Researcher: The target is a DUF4298 domain-containing protein from Flavobacteriaceae.

Target sequence: MNTIIERITKMENILDELTIVVEKSDKAMSELEDSLKDLKTLKTYYESQYMKDVMADKRLEVPQDLKRGVLSEDAVHMLLTDLFELSNKMEKLSKKIR

Starting minibinder: SLPDAMMSVIDKIAERAGQEMSAEEFWSLLQEIVAQAKKEAEEERTPEEKEEIRLALKHLYRVGRHRGHEDVFRKFVKELPENVRPLAETFLN

Here is the predicted structure of the unmutated complex.
Amino acid sequence: MNTIIERITKMENILDELTIVVEKSDKAMSELEDSLKDLKTLKTYYESQYMKDVMADKRLEVPQDLKRGVLSEDAVHMLLTDLFELSNKMEKLSKKIR
Amino acid sequence: SLPDAMMSVIDKIAERAGQEMSAEEFWSLLQEIVAQAKKEAEEERTPEEKEEIRLALKHLYRVGRHRGHEDVFRKFVKELPENVRPLAETFLN
Repeated sequence: MNTIIERITKMENILDELTIVVEKSDKAMSELEDSLKDLKTLKTYYESQYMKDVMADKRLEVPQDLKRGVLSEDAVHMLLTDLFELSNKMEKLSKKIR
Repeated sequence: SLPDAMMSVIDKIAERAGQEMSAEEFWSLLQEIVAQAKKEAEEERTPEEKEEIRLALKHLYRVGRHRGHEDVFRKFVKELPENVRPLAETFLN
């Protein structure tokens, strides 16, 4: 009977895997935190100049070979929506961890 | 023009960025658009102008929803004349 060895080995493997998951999660959250300044810049643009630039583009006042996906109908809105949903997921997960 | 009126309202909302905007304030701004739309209620528009109006309306909907005033925007759409109102209905469900 080696149930003590099996139990310890199982817990060691769980610890190793959880350590990796926690480290990856921490890095991802740090990268998101580092990006909040750029997020604020994009939100401000979206709330102010974005629609003027969209109208200028429709009127062919913007070079048509410019990469300008930021002017698309949904790209910025979808990103902001995804971020809001992620923030809710983070809040719910935080409560589950406690 | 109607696009110009919509852009003016978007600018006024942007001036309030980071500040609370009441349902009444949002409604008042949207009434500037209604007034212009009624002046142009009999105008025929090119497909290009219709697309500009649709995009601006969709943007106003999203900004209004972010500020908690989706219901105000929906009421505003009902006051738009028939040559404009269908453009909003494509995204309202």

Modeller: All structures and binding effects discussed here are computed predictions, not measurements.

Researcher: What does P3W do in the binder's first helix?

Modeller: It scores below the starting design. P3 has no steady contact with the target, and with tryptophan the binder cannot be placed reliably. The contacts don't explain the loss.

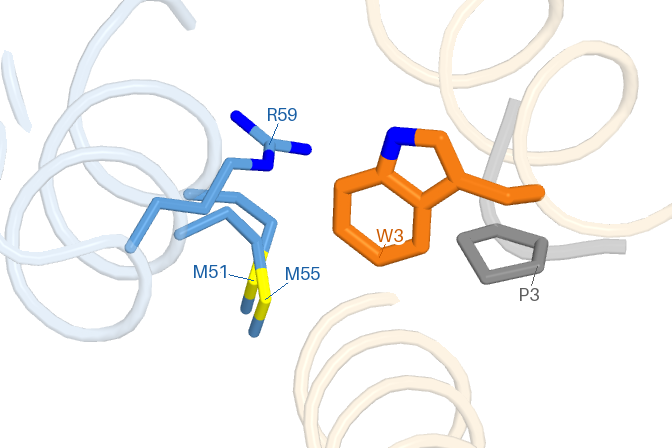
P3W, with the old side chain gray, the new one orange and target M51, M55 and R59 blue. Dashes in these pictures mark polar contacts in a single prediction; the discussion ignores those that don't recur across predictions.

Researcher: And E51W, in helix 3?

Modeller: The modelled interface deteriorates. Binder E51 lies near the like charge of target E73, so removing it might seem helpful, yet tryptophan leaves the docking uncertain. Its bulk may be hard to accommodate.

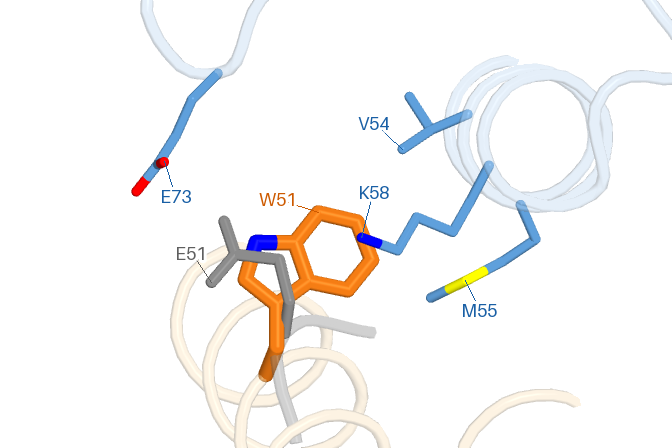
E51W beside target V54, M55, K58 and E73.

Researcher: What about R54A with R62E, on the same helix?

Modeller: That variant scores far below the start. Binder R54 forms a salt bridge with target E73, while R62 bridges to target D74, hydrogen-bonds to the E73 backbone and rests against H77. No dependable complex emerges after the swaps. Losing two positive charges and adding a negative one probably suits this acidic patch poorly.

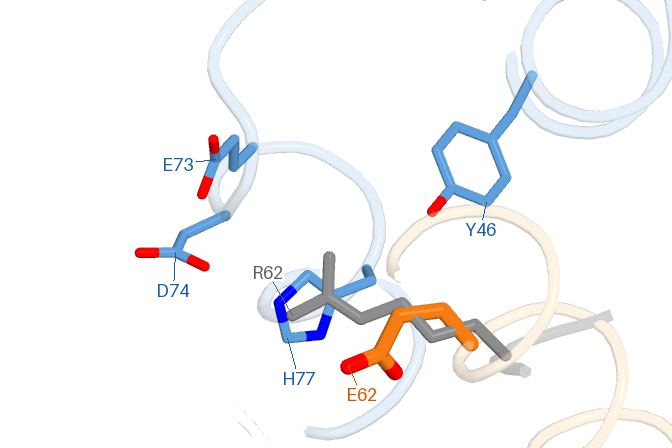
R62E with target Y46, E73, D74 and H77.

Researcher: How does R54K fare together with R65V?

Modeller: It scores below the start. The original arginines supply the bridge to target E73 and a hydrogen bond to target H77. Lysine keeps the charge with less reach, and valine's side chain cannot hydrogen-bond. The new arrangement is unresolved, and either swap could be responsible.

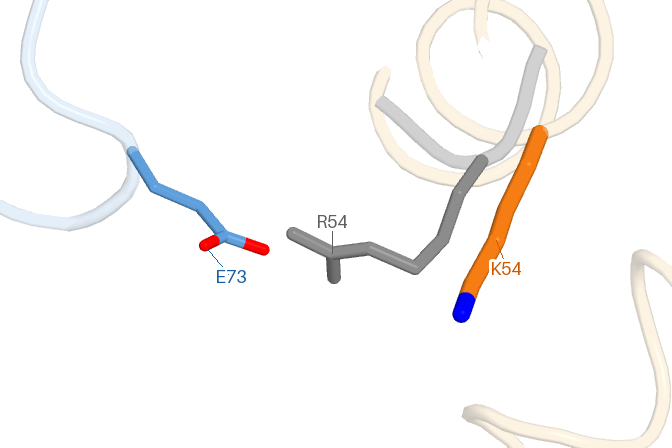
R54K and target E73.

Researcher: Suppose helix 3 carries H59A.

Modeller: The modelled interface deteriorates sharply. Binder H59 nestles against target Y46, Y50 and M51. Alanine probably leaves a hollow where the ring meets these large side chains, and the binder has no clear placement.

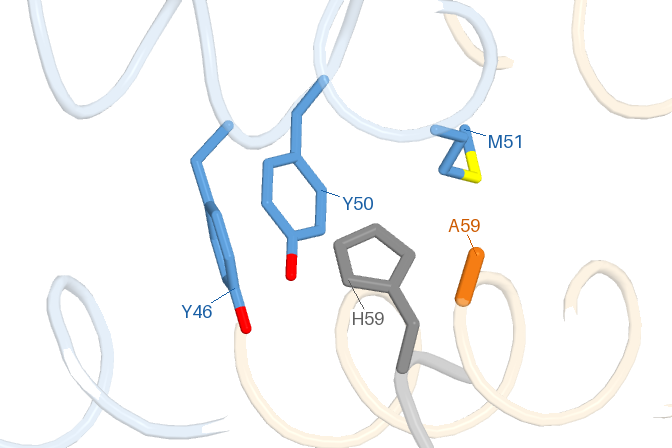
H59A among target Y46, Y50 and M51.

Researcher: What happens with E52F, also in helix 3?

Modeller: It scores about level, so the start remains the working design. Binder E52 touches target M55 and forms a salt bridge with R59. Phenylalanine gives up that bridge and lies against target M55 and K58, while binder R67 gains a bridge to target E47. The gains and loss may cancel.

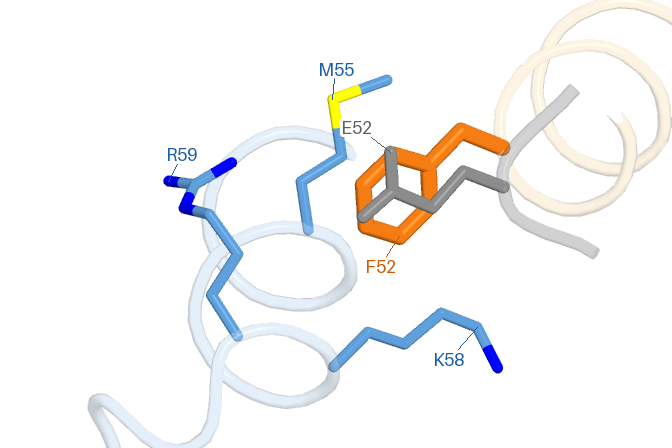
E52F near target M55, K58 and R59.

Researcher: And L55T combined with R62L?

Modeller: The pair scores far below the working design, with no trustworthy docking. Binder L55 sits against target K58 and E73, and the shorter, polar threonine may cover them less well. Leucine at 62 cannot make arginine's polar contacts. The two effects can't be separated here.

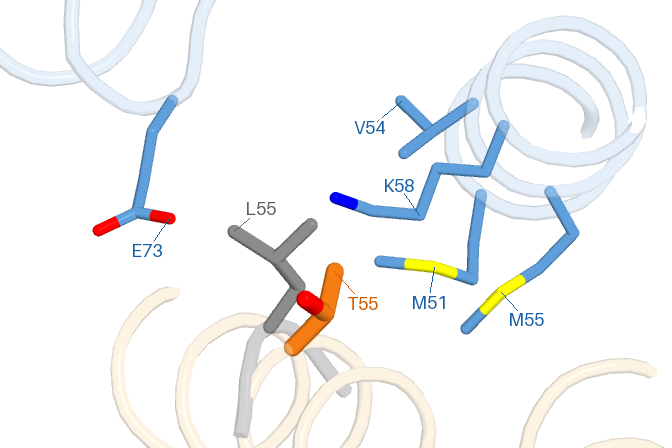
L55T with target M51, V54, M55, K58 and E73.

Researcher: Back in helix 1, what do D11E and A14H do together?

Modeller: The modelled interface deteriorates. Binder D11 pairs with target K52, and A14 lies against target S48. A longer acid could misalign the salt bridge, or histidine could crowd a close approach, but the variant's geometry is too uncertain to tell.

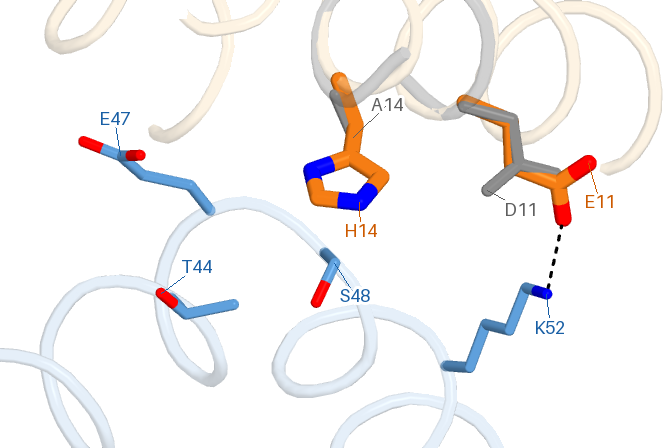
A14H and D11E beside target T44, E47, S48 and K52.

Researcher: How about M7Y in that helix?

Modeller: It scores below the working design. Binder M7 meets target M51 and M55 in a cluster of methionines. Tyrosine yields no settled complex, perhaps because a rigid ring adapts less well than a flexible chain.

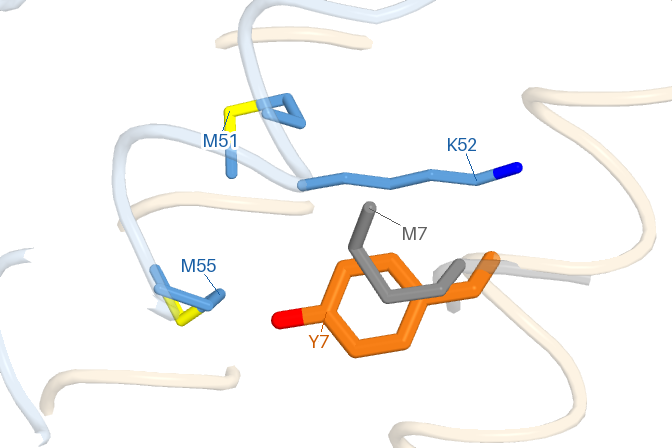
M7Y with target M51, K52 and M55.

Researcher: And M7W?

Modeller: Again the modelled interface deteriorates. Nothing reliably replaces methionine's packing against target M51 and M55. Both results suggest that large aromatics fit this position poorly.

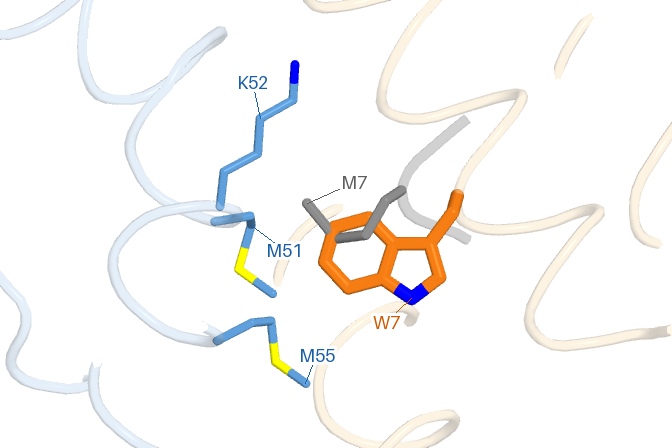
M7W with target M51, K52 and M55.

Researcher: What does A14G do?

Modeller: The modelled interface improves, and this becomes the working design. Where alanine presses on target S48, glycine only grazes E47 and S48, and binder R67 gains a salt bridge to target E47. Glycine usually costs helix stability, but here losing the methyl group may let the binder settle better. The same bridge appears with E52F, so it may not be the whole explanation.

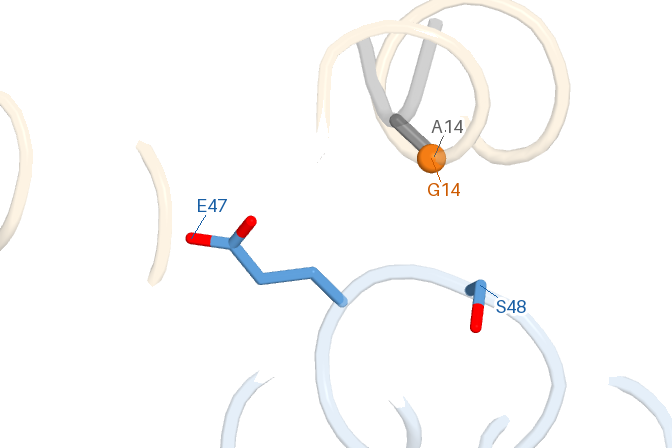
A14G next to target E47 and S48.

Researcher: With G14 carried forward, what about R54E?

Modeller: It scores far below the working design. The arginine that pairs with target E73 becomes an acid, and the binder's placement is unclear. Attraction has probably turned into repulsion.

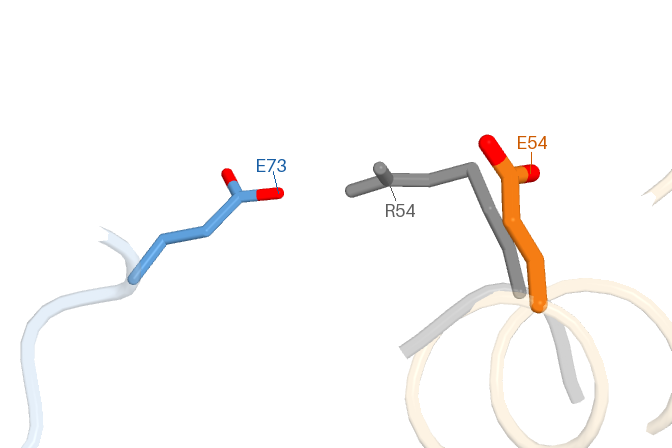
R54E and target E73.

Researcher: And E51R?

Modeller: The modelled interface deteriorates badly. In the working design, binder E51 rests against target K58 as well as lying near E73. Arginine gives no reliable fit and might repel that lysine. Since tryptophan also loses here, size could matter too.

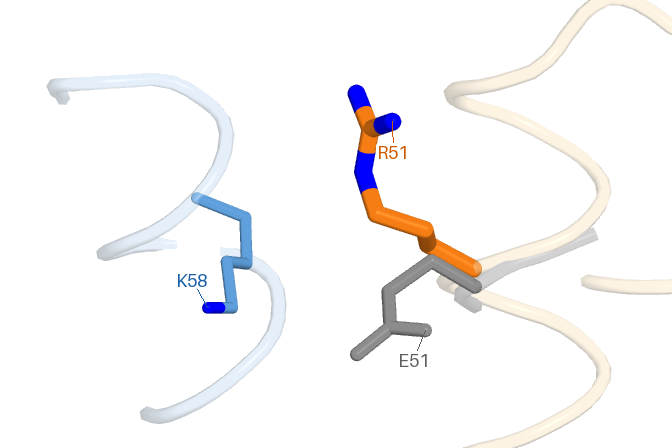
E51R and target K58.

Researcher: How does R54K do alone?

Modeller: It scores far below the working design. The charge is conserved, yet the bridge to target E73 gives way to an ill-defined complex. Position 54 seems to need arginine's reach or its broad, hydrogen-bonding guanidinium group.

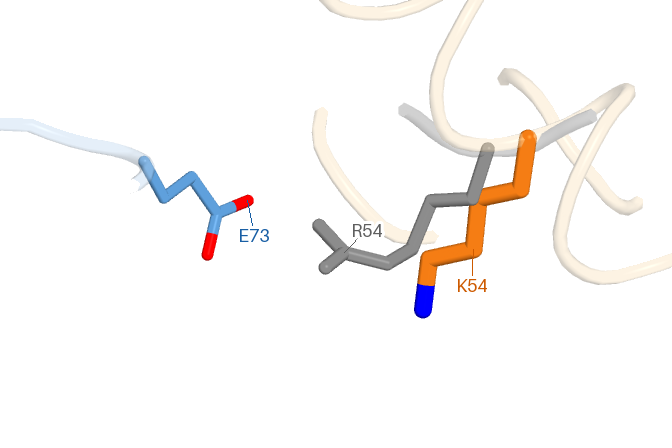
R54K beside target E73.

Researcher: What about R62Y?

Modeller: The modelled interface improves greatly, and Y62 joins G14 in the working design. Arginine's salt bridge to target D74 and bond to the E73 backbone are gone. Tyrosine instead hydrogen-bonds to D74 and packs against target Y46 as well as H77. A ring with a polar tip plausibly serves both the aromatic and acidic neighbours, which glutamate and leucine cannot do.

Elsewhere, binder G14 gains a backbone-to-backbone hydrogen bond with target E47, and binder V63 settles against that residue. Binder H59 loses a hydrogen bond to the backbone of target Y46.

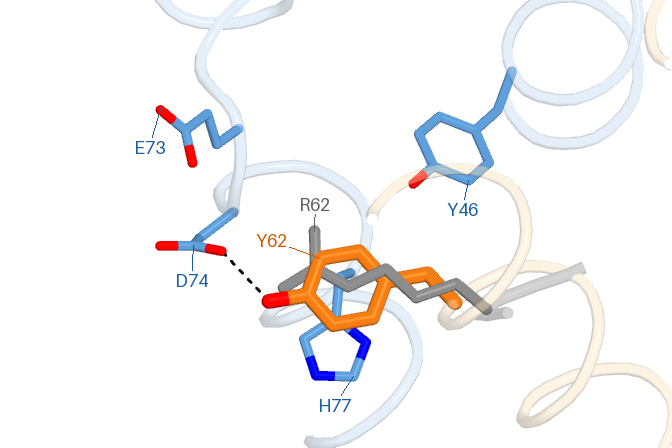
R62Y among target Y46, E73, D74 and H77.

Researcher: From there, what do Y62S and H66T do in helix 3?

Modeller: Together they score far below the working design. Serine still touches target Y46 and H77, and hydrogen-bonds to both, but the link to D74 disappears. Binder H66 hydrogen-bonds to target H77 and leans on H77 and L80, whereas threonine keeps only L80. The smaller side chains probably fill this area less well, though neither swap is isolated.

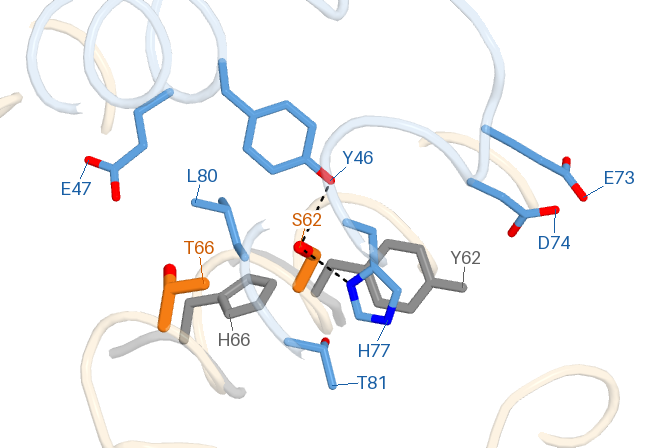
Y62S and H66T with target Y46, E47, E73, D74, H77, L80 and T81.

Researcher: And A56M with R65H, on that same helix?

Modeller: This variant scores above the working design, and both swaps are kept. Binder A56 hardly reaches target M51, while methionine packs against both M51 and M55. Position 65 only brushes target H77 before and after, and binder M7 loses contact with target K52. Fuller hydrophobic packing is a plausible reason, but the gain belongs to the pair.

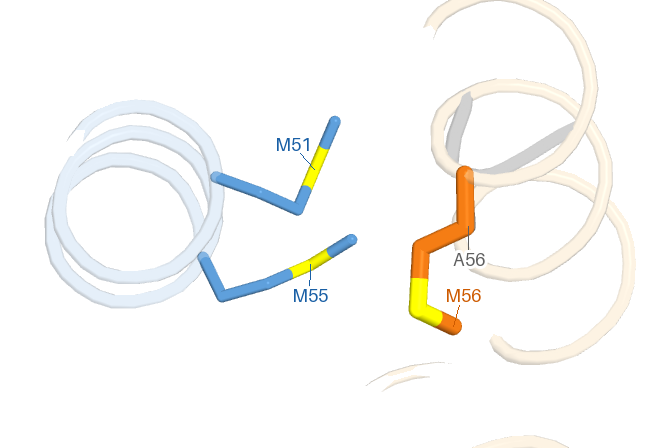
A56M against target M51 and M55.

Researcher: Which design ranks highest overall?

Modeller: The one carrying A14G, A56M, R62Y and R65H. It scores far above the start, with a confidently predicted interface.

Its sequence: SLPDAMMSVIDKIGERAGQEMSAEEFWSLLQEIVAQAKKEAEEERTPEEKEEIRLMLKHLYYVGHHRGHEDVFRKFVKELPENVRPLAETFLN

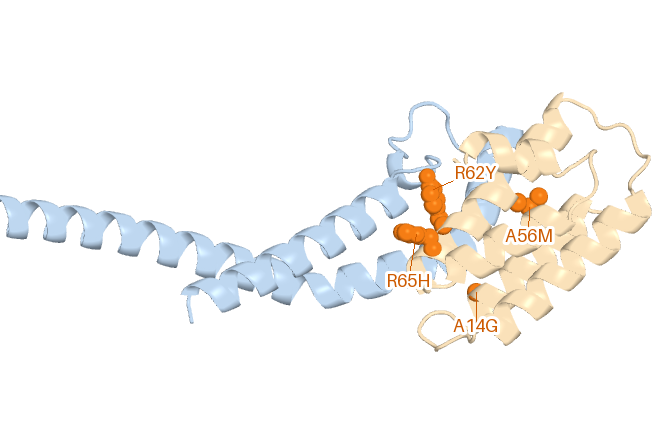
The whole final complex, with the target pale blue, the binder pale orange and side chains that differ from the start as orange spheres.

Researcher: What does this target want from a binder?

Modeller: The predictions favor an interface carried by binder helix 3 and supported by helix 1. Target M51 and M55 take flexible hydrophobic partners, with binder M7 and I10 on M51 and M56 on both. Binder H59 supplies a ring against target Y46, Y50 and M51.

At the target's acidic E73 and D74, the favored design has arginine at 54, leucine at 55 and lysine at 58. Tyrosine at 62 links target D74 with Y46 and H77, and binder H66 extends the contact to target L80. Glycine is preferred at 14, close to the backbone of target E47, while binder D11 and R67 form salt bridges with target K52 and E47 respectively.

The predictions disfavor large aromatics at binder position 7, tryptophan at 3, tryptophan or arginine at 51, alanine at 59, and shrinking 62 and 66 together. At 54, even lysine is a poor substitute for arginine.